# Side-chain replacements in a minibinder against holo-[acyl-carrier-protein] synthase

The target, holo-[acyl-carrier-protein] synthase from Actinomycetota: MIIGVGIDVVDIARFEQTLVRTPSLLQRLFTPEEQDLGIASLAARFAAKEALAKSLGAPVGLHWTDARVVTDADGKPSLEIGGTVQSRARDLGVDSFHVSLSHDAGVASAVVIAEG

The starting design, an 83-residue minibinder: SNLKKEAYNEEKAEIYWKIAEKIIDEYIKEAEKMGLSEEKLKELRKDMENALDTVKEEAKEEGLRKAFKEFKDDVKLIFKSFF

In silico complex, binder last:
Amino acid sequence: MIIGVGIDVVDIARFEQTLVRTPSLLQRLFTPEEQDLGIASLAARFAAKEALAKSLGAPVGLHWTDARVVTDADGKPSLEIGGTVQSRARDLGVDSFHVSLSHDAGVASAVVIAEG
Amino acid sequence: SNLKKEAYNEEKAEIYWKIAEKIIDEYIKEAEKMGLSEEKLKELRKDMENALDTVKEEAKEEGLRKAFKEFKDDVKLIFKSFF
Repeated sequence: MIIGVGIDVVDIARFEQTLVRTPSLLQRLFTPEEQDLGIASLAARFAAKEALAKSLGAPVGLHWTDARVVTDADGKPSLEIGGTVQSRARDLGVDSFHVSLSHDAGVASAVVIAEG
Repeated sequence: SNLKKEAYNEEKAEIYWKIAEKIIDEYIKEAEKMGLSEEKLKELRKDMENALDTVKEEAKEEGLRKAFKEFKDDVKLIFKSFF
């Protein structure tokens, strides 16, 4: 049963400019494992975290570092969640997520489906 | 596009940056209502003021309107990053 869906779109160049202007955002938005990724990948992961939050009803109190995108050997993305995100998912009866990421034409995008 | 064609004007700039400070004040008030600690409120304000200082310098090259829009976008993300 689909419990929620989220989508987000990010301008990659503007996202890079924001991170340059406010370097503290890098550690606030991303786990240490994510922080050395290229800017297009960071923008796509930010879009994924925004989409994830929307799929859970955009509540207050979801920590940005309680979720990250991981890829398997075939390059298929999935979400690794914990903490505040896991608690919210449990409260809604969500037991799995689907994620797709893309970047092209200077834009990064992500869609997340919450299923339970 | 942008305001590059328009000559940079210190009086116009002062108006934009006064509005920008009011925007920061409103975000700080909202964060306080949402329960951010005094330590985190100081951190939030510092990040927003630093973003404003950077945008003020960039406005001289890219124009006031574009710089102000980018400032608004940046402080919105900075605010969200604390929650």

The mostly helical site on the target combined the arginines R14, R21 and R28 with a hydrophobic patch formed by L25, L29 and F46, near E50 and W64. The binder faced it with helices 3 and 4. Every structure, and every gain, loss or neutral effect described here, was computed rather than measured. Each candidate carried a single replacement in the best design so far and was compared with that design.

## Binder aspartates facing the target's arginines

The effect of D47→E on predicted binding, judged against the starting design, was a reduction. On binder helix 3, D47 rested against target T22, hydrogen-bonded to S24 and formed a salt bridge with R28. Glutamate kept the polar contacts but left T22, and binder V55 lost touch with target R21. The extra methylene probably made a poorer fit despite the unchanged charge, and D47 stayed.

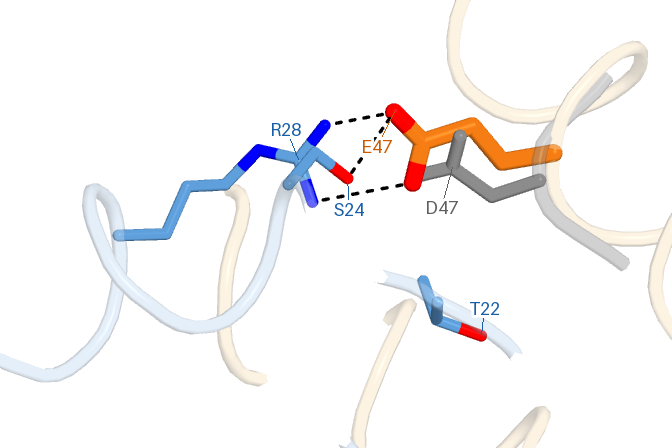
D47→E, with the old side chain in gray, the new one in orange and target T22, S24 and R28 in blue. Dashes in these pictures mark polar contacts in a single prediction; the text follows the consensus of the predictions, so the two can differ.

When introduced into helix 4, D74→L greatly impaired predicted binding. The aspartate formed salt bridges with target R14 and R21, and both touched and hydrogen-bonded to T18. Leucine lay against T18 and R21 but could offer neither charge nor a hydrogen bond, a likely cost among arginines. Binder V55 and E70 also lost their packing against target R21 and R14, respectively.

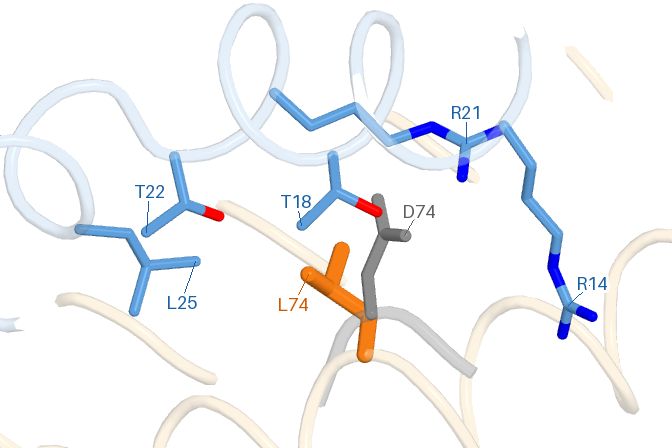
D74→L beside target R14, T18, R21, T22 and L25.

At the same position, D74→Y gave a modelled affinity that was severely compromised. Tyrosine leaned on target T18 and R21 and hydrogen-bonded to T22, which apparently did not make up for the aspartate's salt bridges. Its bulk may also have disturbed its binder neighbours: E70 lost its salt bridge to target R21, V55 its contact with R21, and I78 its contact with T22. D74 was kept.

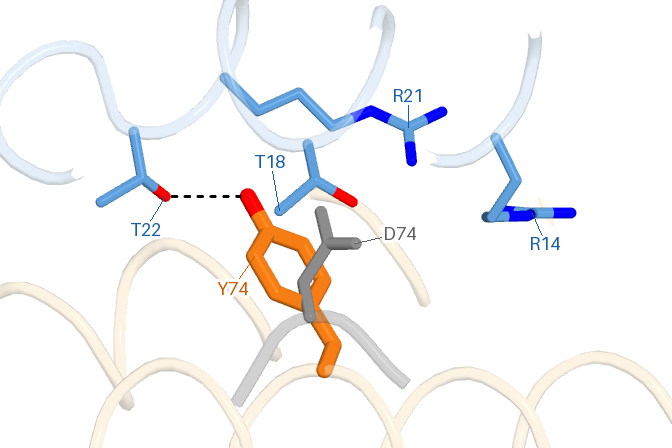
D74→Y beside target R14, T18, R21 and T22.

## Along helix 4

The effect of K80→R on predicted binding was an improvement. Lysine formed a salt bridge with target E50 and a backbone hydrogen bond with W64. Arginine preserved these and also packed against W64, plausibly because its flat guanidinium group suits an aromatic neighbour. This candidate became the best design so far, and R80 was carried forward.

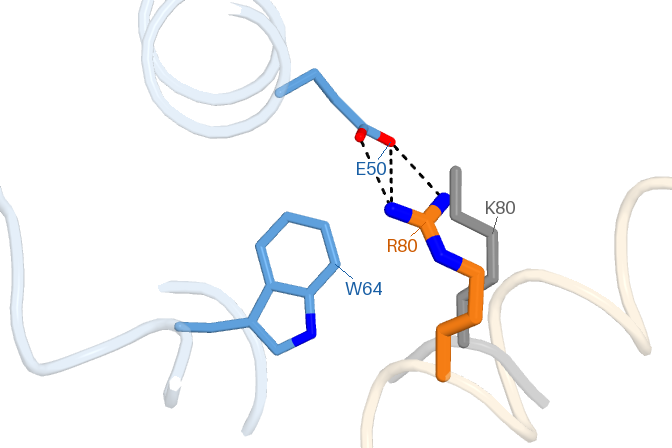
K80→R beside target E50 and W64.

When introduced into this binder, L64→V had essentially no effect on computed binding. Neither side chain made lasting contact with the target. Binder E70 lost its salt bridge to target R14 at no evident cost, and the replacement was not adopted.

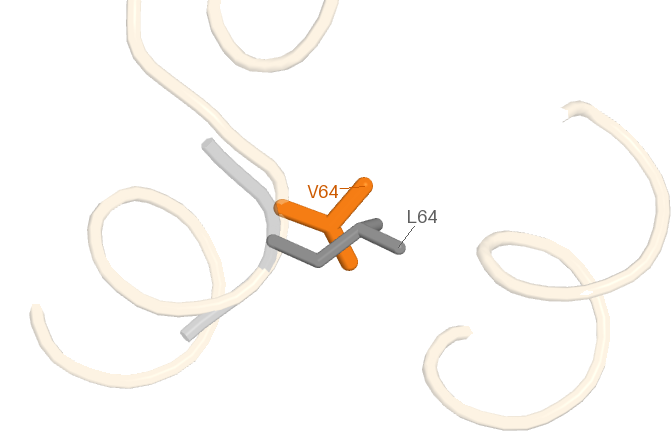
L64→V in the binder, with no target residue near enough to be drawn.

Further along the helix, D74→S gave a predicted affinity that was sharply reduced. Of the aspartate's network with target R14, T18 and R21, only a hydrogen bond to R21 was left. Binder K69 also came near the like-charged target R14, and binder E70 lost its backbone hydrogen bond to that arginine. With aliphatic, aromatic and small polar residues all faring badly, the missing negative charge was the likeliest common cause. D74 again stayed.

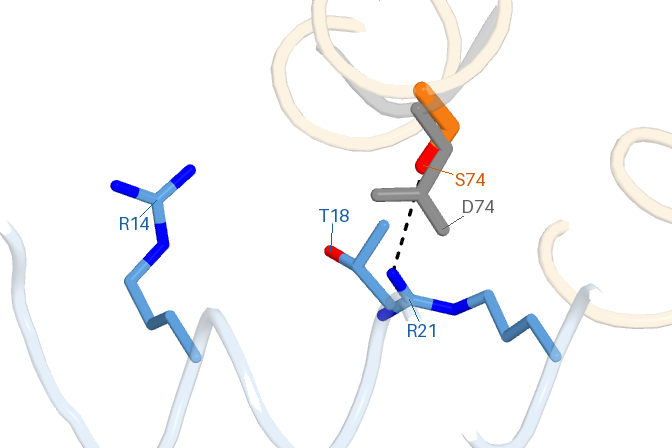
D74→S beside target R14, T18 and R21.

The effect of E70→A on modelled binding, judged against the best design so far, was neutral. Glutamate packed against and formed salt bridges with target R14 and R21, and made a backbone hydrogen bond with R14. Alanine only grazed R21, and binder D74 lost its bridge to R14 too. The contacts did not explain this tolerance, although exposed salt bridges often contribute little because water competes for them. E70 remained.

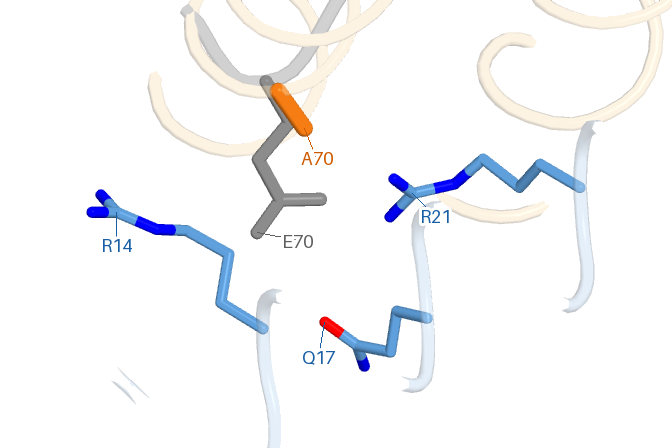
E70→A beside target R14, Q17 and R21.

When introduced opposite the hydrophobic patch, L77→F strongly impaired predicted binding. Leucine nestled against target L25, L29 and F46, whereas the phenylalanine candidate could not be placed reliably on the target. The ring may have been too large, but there were no dependable contacts to confirm it, and the replacement was dropped.

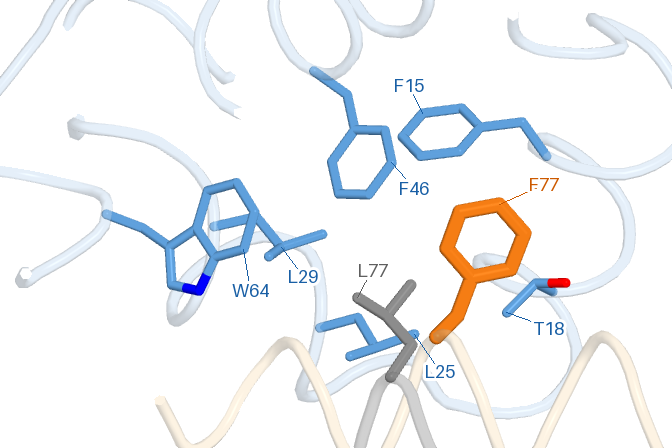
L77→F beside target F15, T18, L25, L29, F46 and W64.

## Helix 3 opposite target R21 and R28

Introduced into helix 3, D47→H gave a computed affinity that was badly compromised. Histidine kept the contacts with target T22 and S24 but lost the salt bridge to R28, and binder K40 brought another positive charge close to that arginine. Together with the glutamate result, this suggested that the position needed both a negative charge and a short reach. D47 was retained.

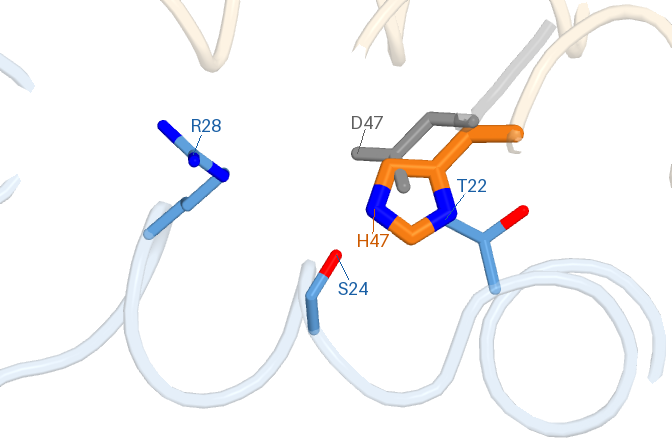
D47→H beside target T22, S24 and R28.

The effect of V55→F on predicted binding was neutral. Valine touched target R21, while phenylalanine found no stable partner. Binder E70 also lost its bridge to target R14 and its packing against R21. These contacts appeared dispensable, but the ring added nothing, so V55 stayed.

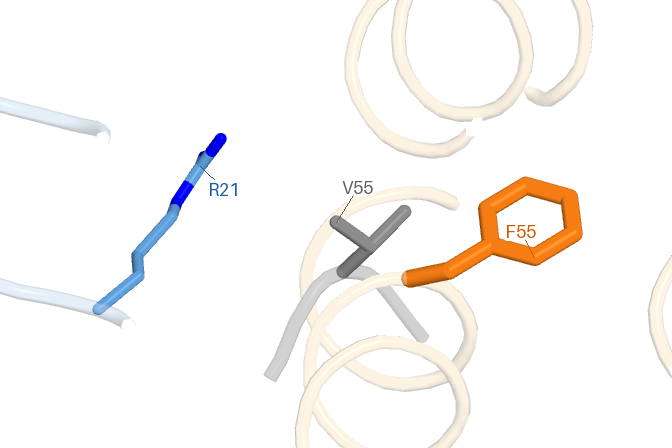
V55→F beside target R21.

When introduced into this binder, E62→D left modelled binding about the same. The shorter acid no longer bridged to target R21, perhaps a cheap loss because binder E58, E70 and D74 also served that arginine. E62 was kept.

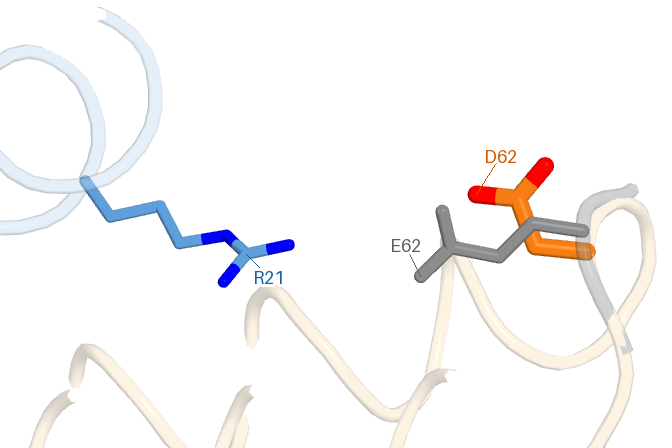
E62→D beside target R21.

## The target's hydrophobic patch

Introduced into helix 4, L77→Q gave a predicted affinity that was far lower. In place of leucine's fit against target L25, L29 and F46, no trustworthy bound arrangement emerged. Glutamine is similar in size, so the cost of burying its polar amide was a plausible explanation.

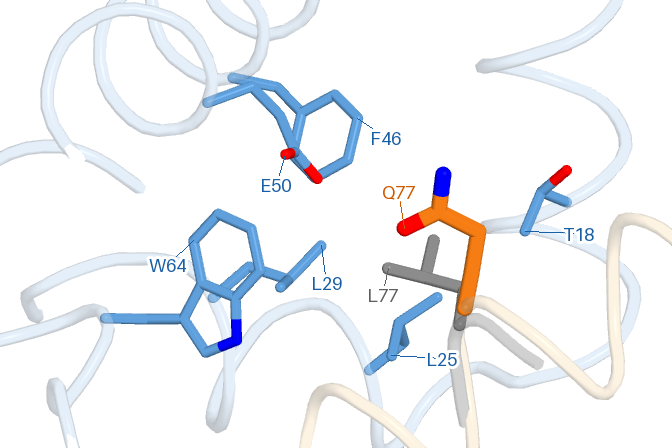
L77→Q beside target T18, L25, L29, F46, E50 and W64.

The effect of L77→I on computed binding was a large reduction. Isoleucine still touched target L25, L29 and F46, and binder F83 even gained a backbone hydrogen bond with target H63, so the contacts did not account for the result. Branching nearer the backbone may have worsened the fit or strained the helix. L77 stayed, its particular shape apparently mattering alongside its hydrophobicity.

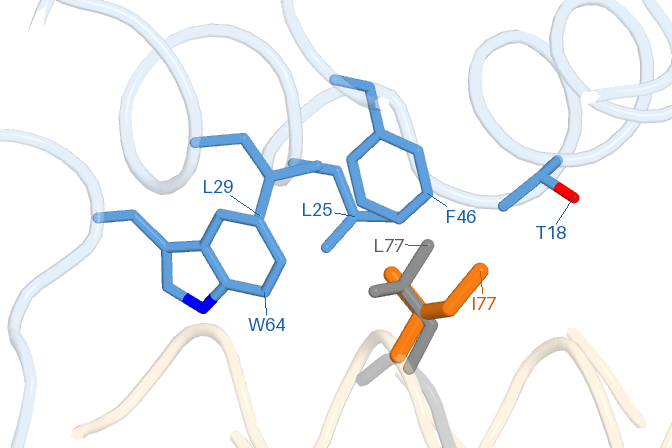
L77→I beside target T18, L25, L29, F46 and W64.

## The early and middle turns of helix 3

When introduced into this binder, E43→W had no appreciable effect on predicted binding. In the best design so far, the glutamate only brushed target R28, and tryptophan made no persistent contact. Little seemed to be lost or gained, and E43 remained.

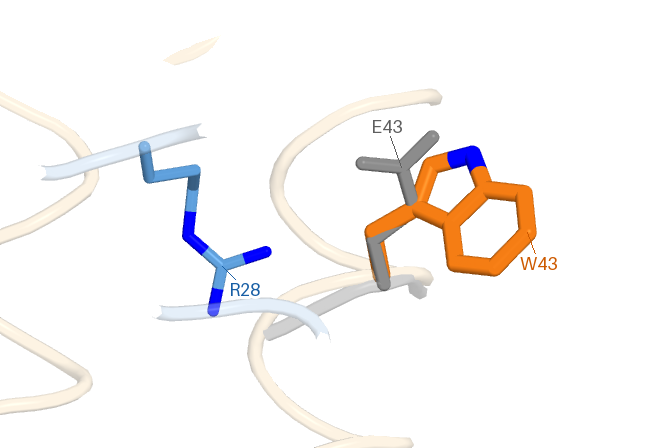
E43→W beside target R28.

Introduced nearby, R45→K gave a modelled affinity that was conserved. Neither residue engaged the target steadily and the charge was unchanged, consistent with a position outside the interface. The replacement was not carried forward.

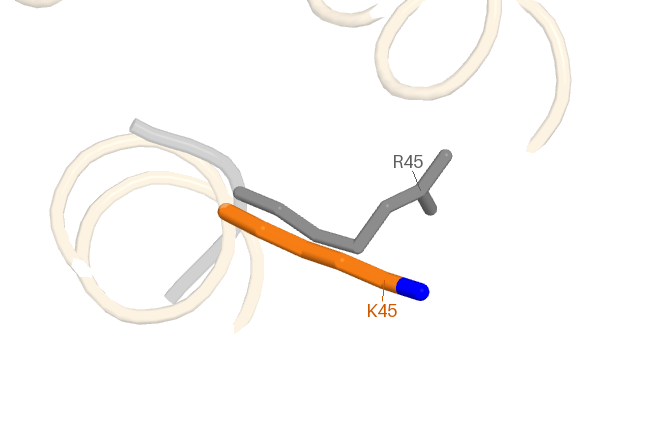
R45→K in the binder, with no target residue near enough to be drawn.

The effect of A51→L on predicted binding, judged against the best design so far, was an improvement. Alanine scarcely reached target T22, whereas leucine lay against R21, which binder T54 and V55 no longer touched. An arginine has a nonpolar stem beneath its charged tip, and leucine may have covered it better than those residues had. This candidate became the best design so far.

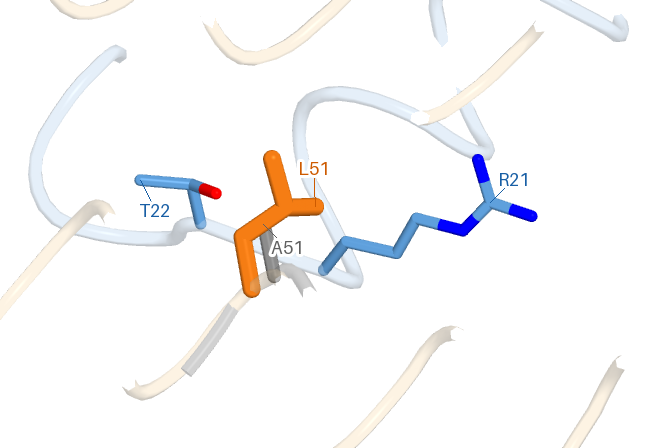
A51→L beside target R21 and T22.

When introduced into that design, E43→A left computed binding essentially unchanged. Here the glutamate did form a salt bridge with target R28, and alanine made no lasting contact. As with tryptophan, the acid appeared optional, possibly because binder D47 already paired with R28. E43 was kept.

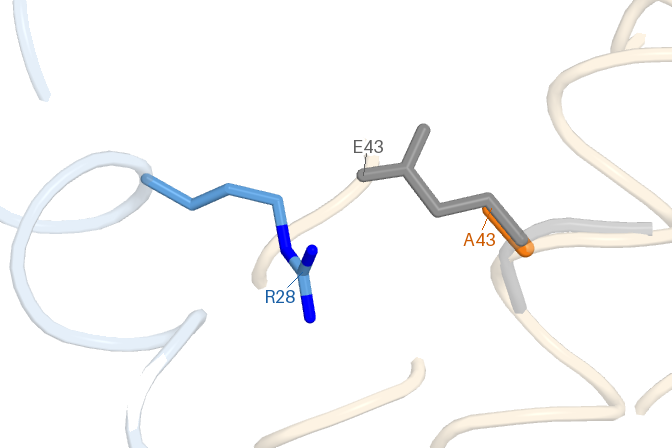
E43→A beside target R28.

## The whole interface

The best design overall combined A51→L and K80→R, and was predicted to bind far better than the start.

Its sequence: SNLKKEAYNEEKAEIYWKIAEKIIDEYIKEAEKMGLSEEKLKELRKDMENLLDTVKEEAKEEGLRKAFKEFKDDVKLIFRSFF

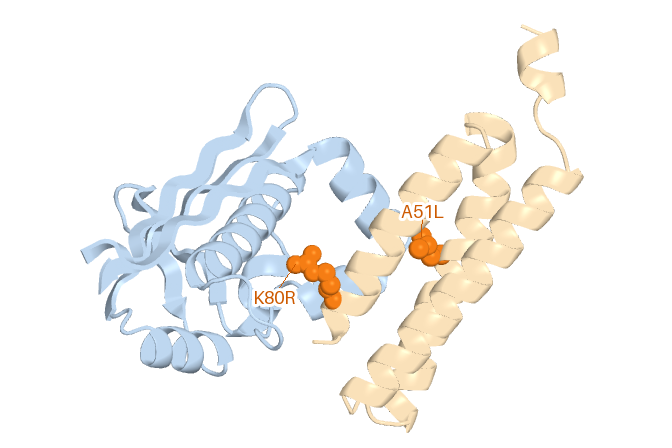
The final complex, with the target in pale blue, the binder in pale orange and the side chains from A51→L and K80→R as orange spheres.

The predictions favored an interface carried by binder D47, D74 and L77: an aspartate against target T22, S24 and R28, another among R14, T18 and R21, and a leucine on the patch of L25, L29 and F46. They also preferred arginine to lysine at binder position 80, beside target E50 and W64, and leucine to alanine at position 51, against target R21.

Binder positions 43, 45, 55, 62, 64 and 70 tolerated the individual replacements tried, so a salt bridge in a model was not in itself a sign of importance. Binder E58, I78, S81 and F82 contacted the target but were not varied. The changes to avoid, by these predictions, were removing the negative charge at 47 or 74, lengthening the acid at 47, and exchanging the leucine at 77 for an aromatic, polar or β-branched side chain.